# Designing a minibinder against the Rieske domain of putrescine 2-hydroxylase

The target was the Rieske domain of putrescine 2-hydroxylase from *Ralstonia nicotianae*.

Target sequence: GHELMVPEVGDYHTLAAEAEGRVLVRNPNGVELLSNVCRHRQAIMLNGRGNAQNIVCPLHRWTYDLKGELLGAPHFERQPCVHLSRSLLQNWNGLLFE

Starting binder: QILHIIITLKEVLKYLKRNKKKKDIIIVIKQTNNIIYYFIRKGTPTYIIKKIYYIKYKLKKLA

Modelled complex:
């Protein structure tokens, strides 16, 4: 893809070729390729393309920031130390490669 | 692969036609120039490079 497919902070675009298992996300630091699979019950969290302030699992509302760090786990007294997997991504003249 | 790059650049052109931010258009023109230069140095067939030149032409018309 290209960095302008996610031009604004919070923009996301799932990878259709991977059954939406990974998602491109723009955060304040740049564009990252994150796992789109919730660490709790392995639900797919984002679909297609759009804009979000946080990534929220539809099943139990586990909430991740745009870098993939877990912000909240409503059914847990102690927040687990987990995050969405991040894939290494290279940028060449705006083109994004793994 | 250059064919995937051409497809990607066409998608970027479509985005820029809808969201005509001059700053982004200028950046993508510069990116496209660098891409053309790279593939010329790699000996890429002219008819393929011309596809990228056409995208650059369309970008310049937007600017």
């Amino acid at each position: 893809g290209h960095e302008l497919m996610v031009p604004e902070v919070g923009d996301y675009h799932t990878l259709a070729a991977e059954a939406e298992g990974r998602v491109l996300v723009r955060n304040p630091n740049g564009v990252e390729l994150l796992s789109n699979v919730c660490r709790h019950r392995q639900a797919i969290m984002l679909n297609g393309r759009g804009n979000a302030q946080n990534i929220v699992c539809p099943l139990h509302r586990w909430t991740y920031d745009l870098k993939g760090e877990l912000l909240g786990a409503p059914h847990f007294e102690r927040q687990p130390c987990v995050h969405l997997s991040r894939s290494l991504l290279q940028n060449w003249n705006g083109l994004l490669f793994e | 692969q250059i064919l995937h790059i051409i497809i990607t650049l066409k998608e970027v052109l479509k985005y820029l036609k809808r969201n005509k931010k001059k700053k982004d258009i200028i950046i993508v023109i510069k990116q496209t120039n660098n891409i053309i230069y790279y593939f010329i140095r790699k000996g890429t067939p002219t008819y393929i490079i011309k596809k990228i030149y056409y995208i650059k032409y369309k970008l310049k018309k937007l600017a």

None of these binders was made or assayed, and all structures and binding effects are computed predictions.

## Helix 2 and the target's W92–L95 segment

Due to Q31S, N34S and I35V, the predicted interaction was severely undermined relative to the starting binder, which remained the baseline. Binder Q31 had hydrogen-bonded to target H2 and E3, binder N34 had done so to target N93, and binder I35 had rested against target W92, N93 and L95. With all three shortened, the mutant could not be placed reliably. Lost reach was a plausible cause, but no single mutation could be blamed.

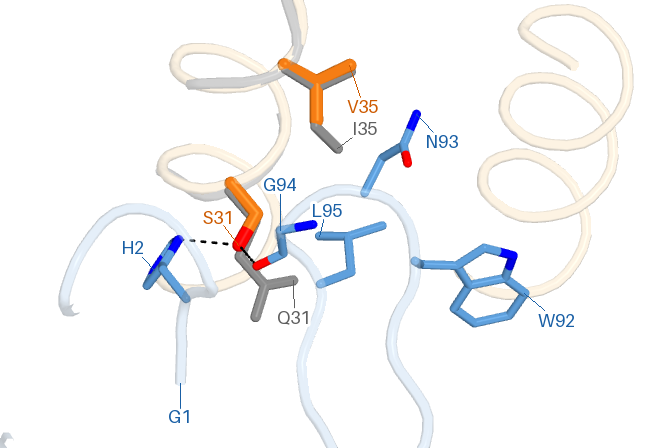
Q31S and I35V near target H2, W92, N93 and L95, with old side chains in gray, new ones in orange and target residues in blue. These views use one predicted model apiece and draw its polar contacts as dashes; the text follows the consensus of the predictions, so the two can differ.

## The aromatic side chains and their neighbors

With Y15F and K61R engineered into the binder, the target was predicted to find it probably a looser partner, so neither was kept. Without its hydroxyl, the ring at position 15 stayed against target P7 but traded target L4 for M5 and R49. Binder position 61, on helix 3, made no lasting contact as lysine or arginine.

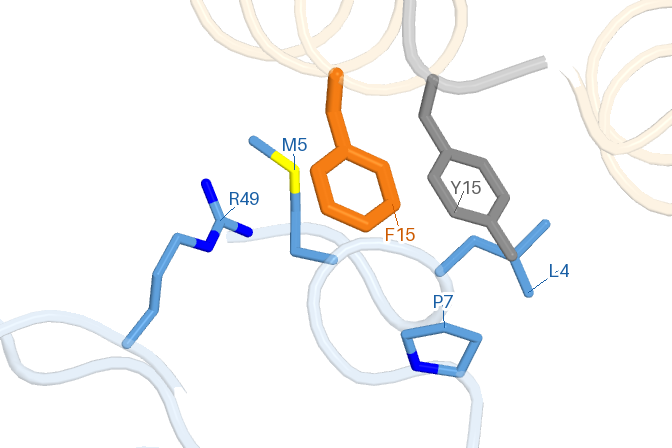
Y15F with target L4, M5, P7 and R49.

Introducing V12T and Y15F lowered predicted binding, and the baseline stood. On helix 1, the more polar T12 kept valine's contact with target H2 but not M5, while binder F15 lay against target L4, M5, H13 and R49. New packing on target W92 and F97 apparently did not offset losses that included the salt bridge from binder K21 to target E8.

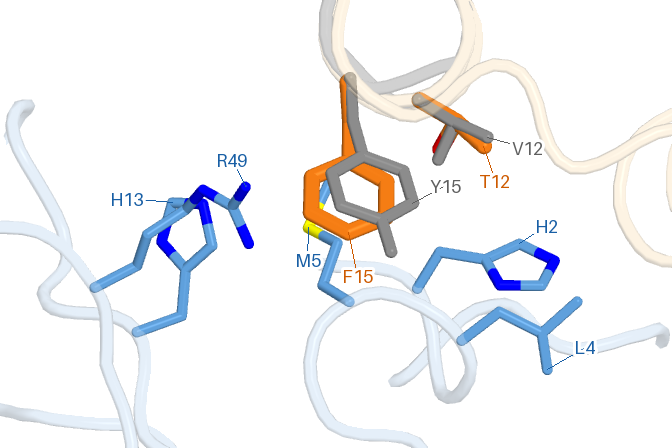
V12T and Y15F with target H2, L4, M5, H13 and R49.

Relative to the baseline, Y38L greatly weakened the modelled association and was discarded. Binder Y38, on helix 2, had leaned on target W92, and the mutant had no dependable binding orientation. Leucine is hydrophobic, but it probably could not replace a broad aromatic face against tryptophan.

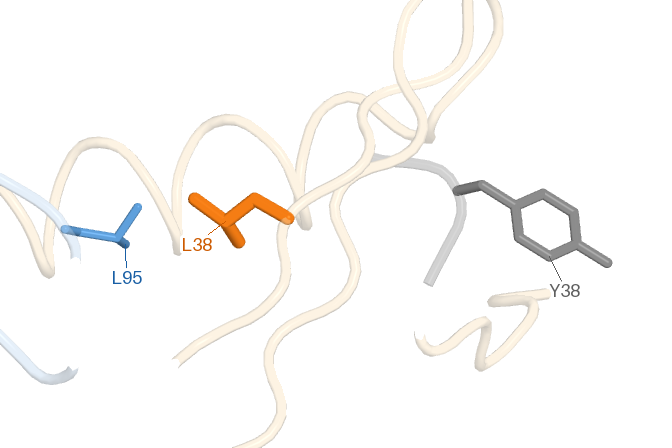
Y38L with target L95, the old binder overlaid on the new pose.

Due to Y15F alone, the predicted interaction was undermined, and tyrosine stayed. The ring moved from target L4 and P7 to M5 and R49. Binder I27 gained contact with target L4, but binder T8 and N34 lost their packing on target H2 and N93, respectively. Removing a hydroxyl thus seemed to disturb both helices.

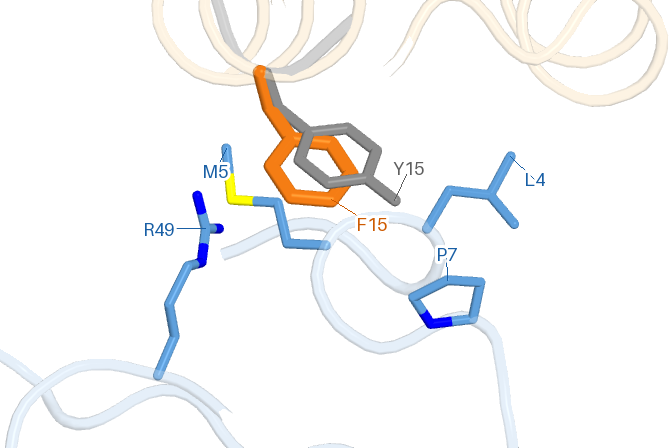
Y15F with target L4, M5, P7 and R49, the old binder overlaid on the new pose.

With Y15W built in, the binder was expected to be an essentially unchanged partner, and the mutation was not adopted. The indole covered target L4 and M5 and hydrogen-bonded to target H13, while binder T8 lost target G1 and H2. Gains and losses across the interface may have cancelled.

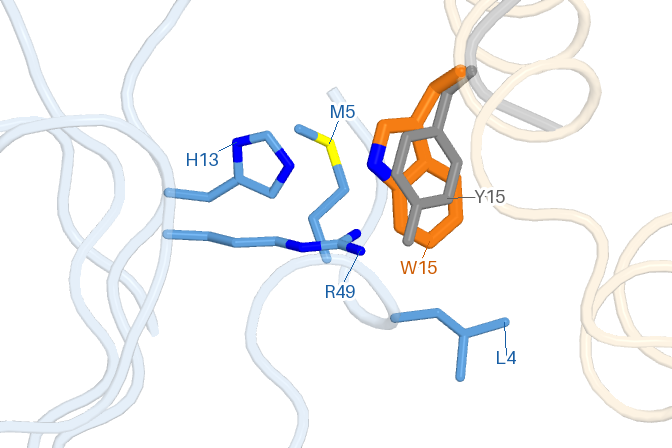
Y15W with target L4, M5, H13 and R49.

## Helix 1 and the target's L95–F97 strand

Introducing T8A and Y15F slightly raised predicted binding, and this mutant became the baseline. Binder T8 had touched target G1, H2 and L95. The binder now shifted, setting its A8 against target L95 and F97 and its F15 against target L4, M5 and H13. Since Y15F alone had been unfavorable, T8A appeared responsible, perhaps because a small nonpolar side chain let the helix settle onto the hydrophobic strand.

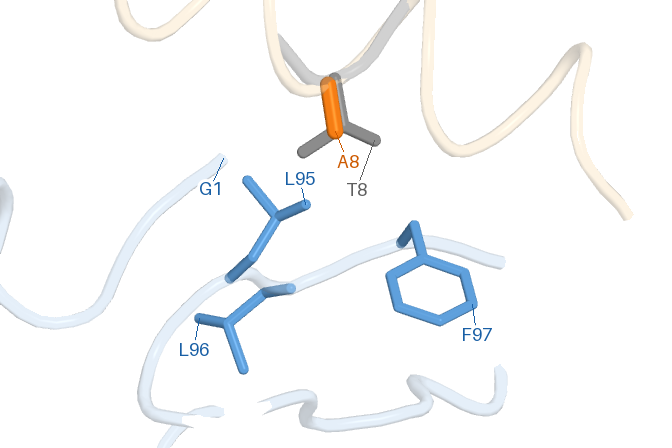
T8A with target G1, L95, L96 and F97.

Relative to this baseline, L9W sharply weakened the computed association and was rejected. Binder L9 had sat against target L95, and no credible complex emerged with tryptophan. The indole was probably too bulky for that space.

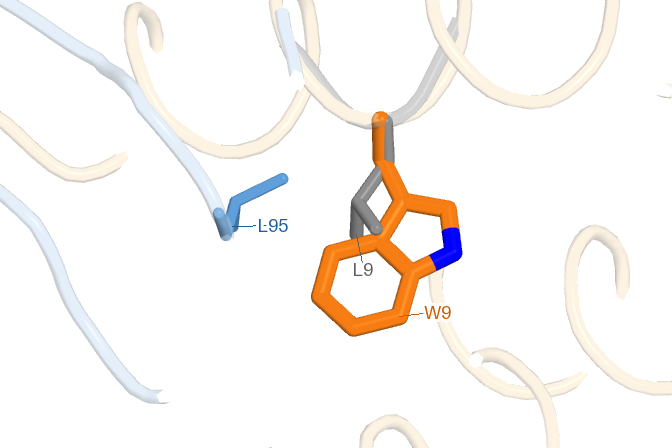
L9W beside target L95.

## Around the helices and across to target H2 and N93

With K17R, the predicted interaction was essentially undisturbed, and the baseline was retained. Neither side chain at this helix 1 position engaged the target steadily, and the positive charge was conserved. A close approach of like charges, binder E11 and target E18, disappeared without evident benefit.

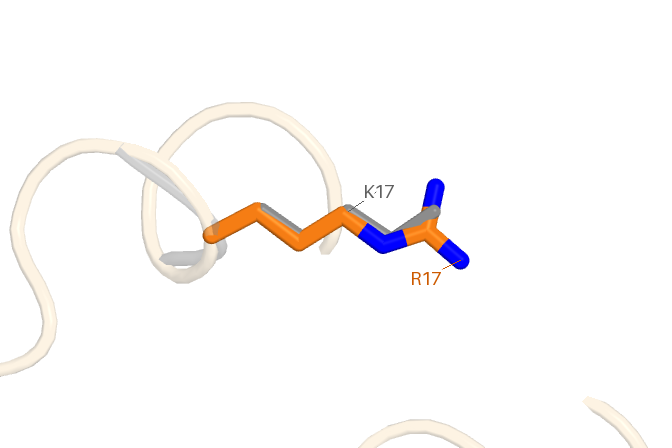
K17R, with no target residue near enough to be drawn.

With Q31S engineered in, the target was predicted to find the binder a far looser partner, so glutamine stayed. Binder Q31 had bridged target H2 and the backbone of target N93 through hydrogen bonds. Serine is also polar but was presumably too short to span that gap, and the mutant's placement became uncertain.

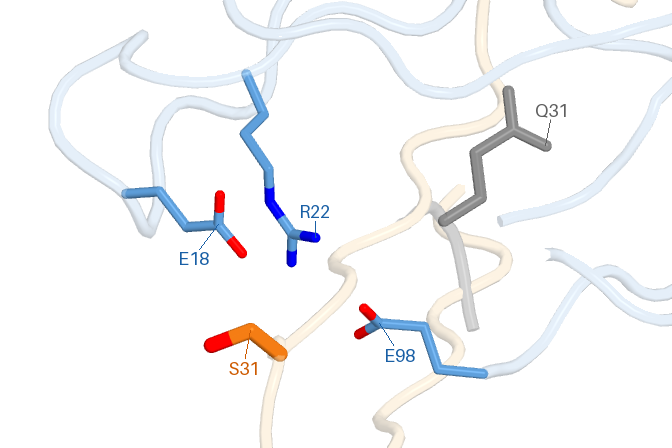
Q31S with target E18, R22 and E98, the old binder overlaid on the new pose.

Introducing I40K and L59I lowered computed binding, and both were dropped. Neither position, on helices 2 and 3 respectively, had a stable target contact before or after. Elsewhere, binder Q1 lost its hydrogen bond to target Q90, and target H13 exchanged packing with binder F15 for a hydrogen bond with binder R18. Direct contacts at the mutated sites did not explain the result.

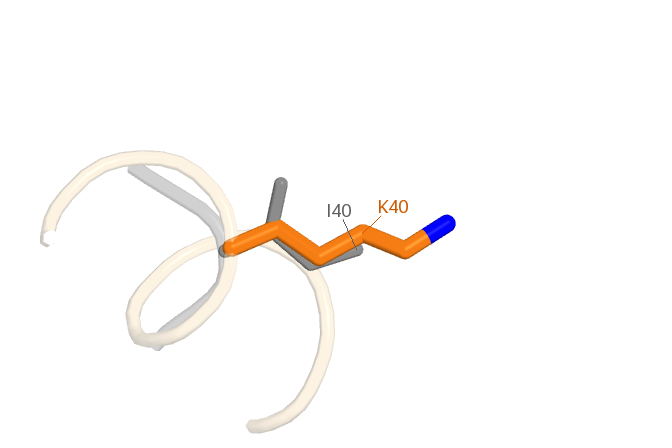
I40K, with no target residue within drawing range.

Relative to the baseline, Y38V drastically weakened the predicted association and was not kept. Removing the tyrosine from against target W92 again left no trustworthy pose. Together with Y38L, this suggested that smaller aliphatic side chains could not stand in for the ring.

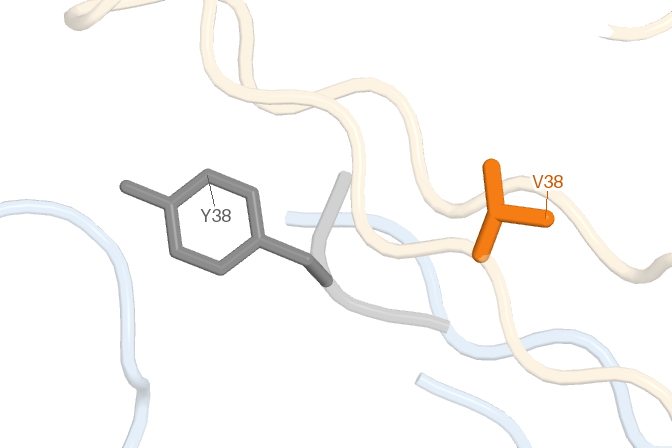
Y38V, the old binder overlaid on the new pose, with no target residue close enough to show.

Due to I27F, the modelled interaction was slightly reinforced, giving a new baseline. Binder I27 had lacked a persistent contact, whereas F27 reached from helix 2 to target H2. Binder Q31 also gained a hydrogen bond to the backbone of target W92. Either contact could have supplied the small gain.

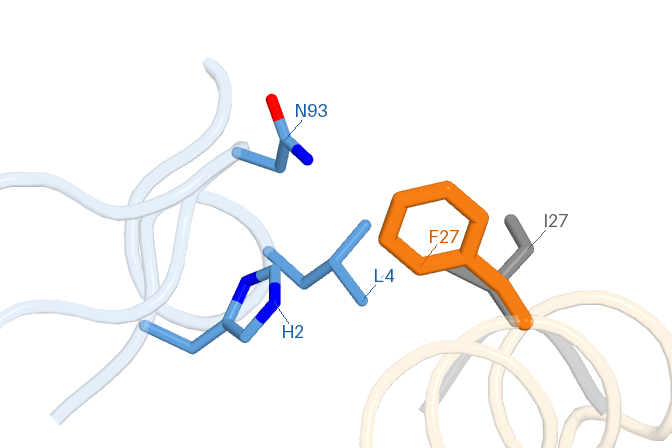
I27F with target H2, L4 and N93.

With N33R and N34E built in, the binder was predicted to be much the same partner, and neither was carried forward. Position 33 stayed out of steady contact. Binder N34 no longer held target N93 in this baseline, and E34 only grazed it, so there was apparently little to gain or lose.

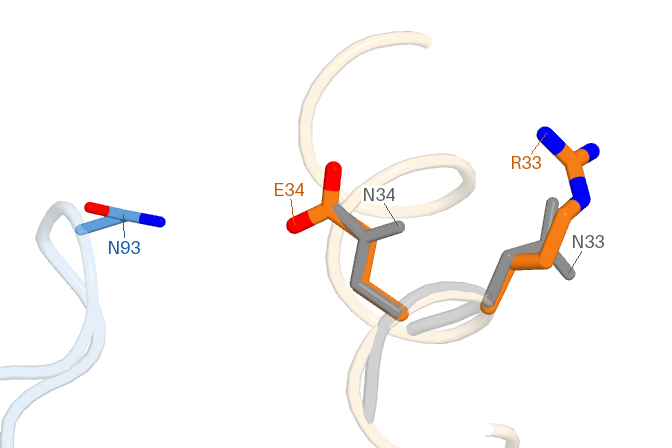
N33R and N34E with target N93.

## Helix 1 and the target's two termini

Introducing I7K, K20R and N33R raised predicted binding, and all three entered the baseline. Binder I7 had made no regular contact, but K7 formed a salt bridge with target E18, despite lying near the positive target R22. Binder positions 20, in a loop, and 33 remained unengaged. The salt bridge was a plausible explanation, although I7K was never tried alone.

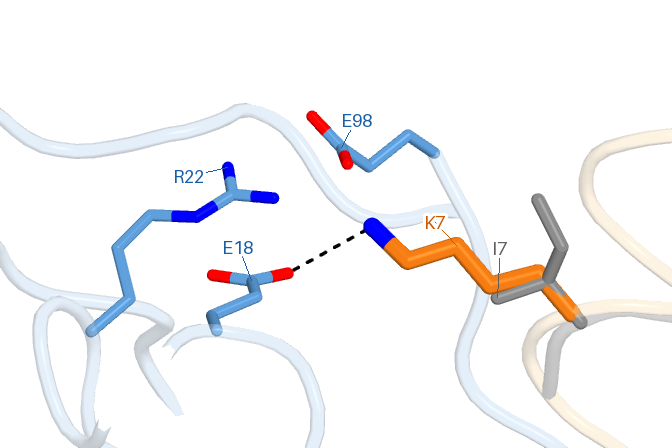
I7K with target E18, R22 and E98.

Relative to that baseline, H4G and V12T strengthened the computed association, and both were kept. Binder H4 had lain against target F97 and E98 and hydrogen-bonded to the latter's backbone, whereas glycine merely brushed F97. Binder T12 retained valine's contact with target H2 but lost target G1, which binder E11 picked up. Less bulk may have helped helix 1 seat itself, but the contacts gave no clear explanation, and neither mutation could be credited separately.

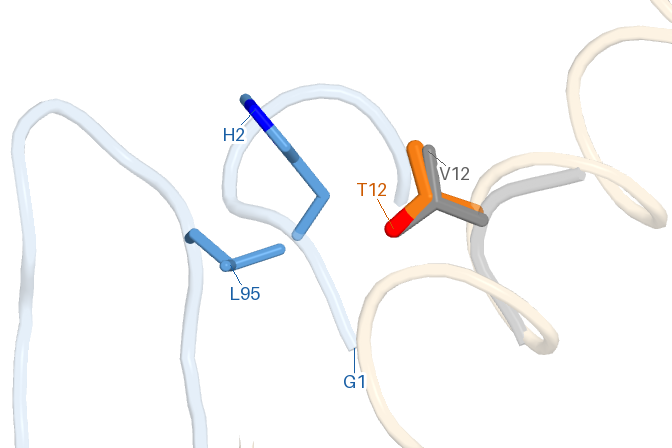
V12T with target G1, H2 and L95.

## Where both helices meet target H2 and L4

Due to T12Q, D24V and Q31T, the predicted interaction was badly undermined, and the baseline held. Binder T12 had contacted target H2, binder D24 had contacted target L4, and binder Q31 had hydrogen-bonded to target H2 and the W92 and N93 backbone. No reliable arrangement remained. Shortening Q31 was a likely contributor, given Q31S, though the other mutations may also have mattered.

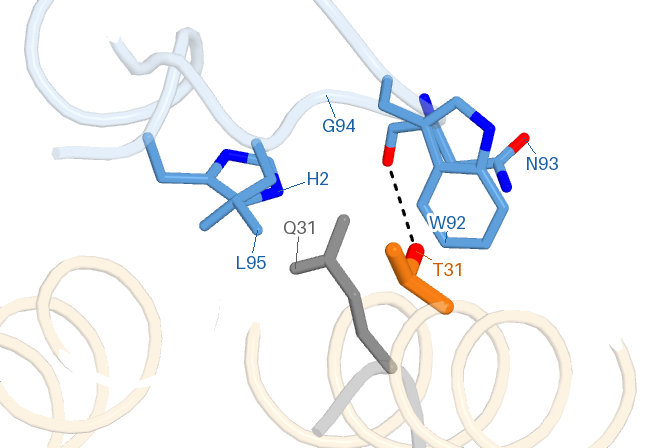
Q31T with target H2 and W92 through L95.

With G4V and F15M engineered in, the target was expected to find the binder a much looser partner, and both were rejected. The mutant could not be positioned with confidence. Valine may have crowded target F97, which glycine had just skimmed, or flexible methionine may have poorly replaced the ring against target L4, M5 and H13.

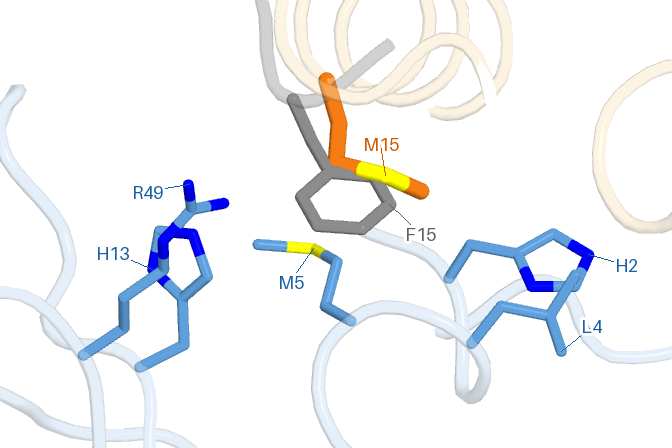
F15M with target H2, L4, M5, H13 and R49.

Introducing F15Y, D24W and Q31K greatly lowered predicted binding, leaving the baseline in place. The mutations added a hydroxyl beside target L4, M5 and H13, put a bulky indole where aspartate had met L4, and replaced the amide bonded to target H2, W92 and N93 with a charged amine. No convincing pose resulted. Lysine cannot accept hydrogen bonds as glutamine can, but its share of the loss was not isolated.

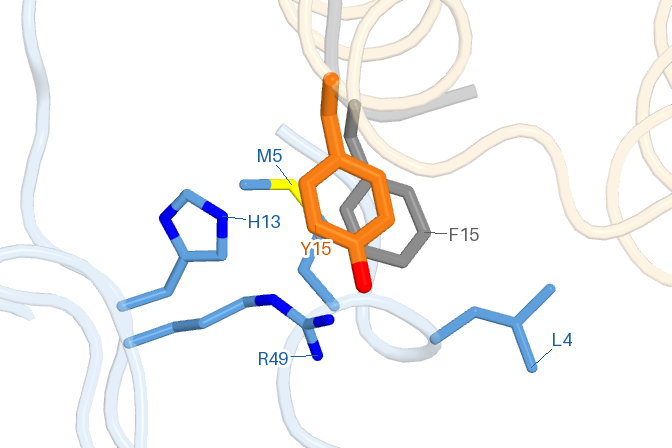
F15Y with target L4, M5, H13 and R49.

## The whole interface

The best design was the baseline reached with H4G and V12T, which also carried I7K, T8A, Y15F, K20R, I27F and N33R. It was predicted to bind far better than the starting binder, with a confidently modelled interface.

Final binder: QILGIIKALKETLKFLKRNRKKKDIIFVIKQTRNIIYYFIRKGTPTYIIKKIYYIKYKLKKLA

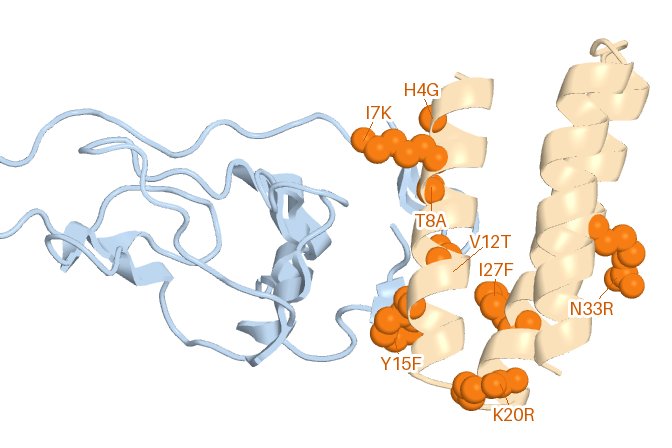
The final complex, with the target in pale blue, the binder in pale orange and side chains that differ from the start as orange spheres.

On binder helix 1, the predictions favored a nonpolar patch of I5, a small A8 and L9 against target W92, L95 and F97, plus an aromatic residue at position 15 against target L4, M5 and H13. Polar contacts bordered this patch. Binder E11, R18 and the loop residue N19 hydrogen-bonded to the target's G1 backbone, H13 and R49, respectively, and binder K7 paired with target E98 rather than E18 in the final model.

On binder helix 2, they favored the long amide of Q31 between target H2 and the W92–N93 backbone, and the ring of Y38 alongside I35 on target W92. Binder D24 rested on target L4. Binder F27 helped slightly, although its contact did not persist in the final model.

The predictions argued against shortening binder Q31, replacing Y38 with a smaller aliphatic residue, or putting tryptophan at position 9. They also favored judging mutations in context: V12T and Y15F were unfavorable together in the starting binder, yet both belonged to the best design, where positions 4 and 8 were small.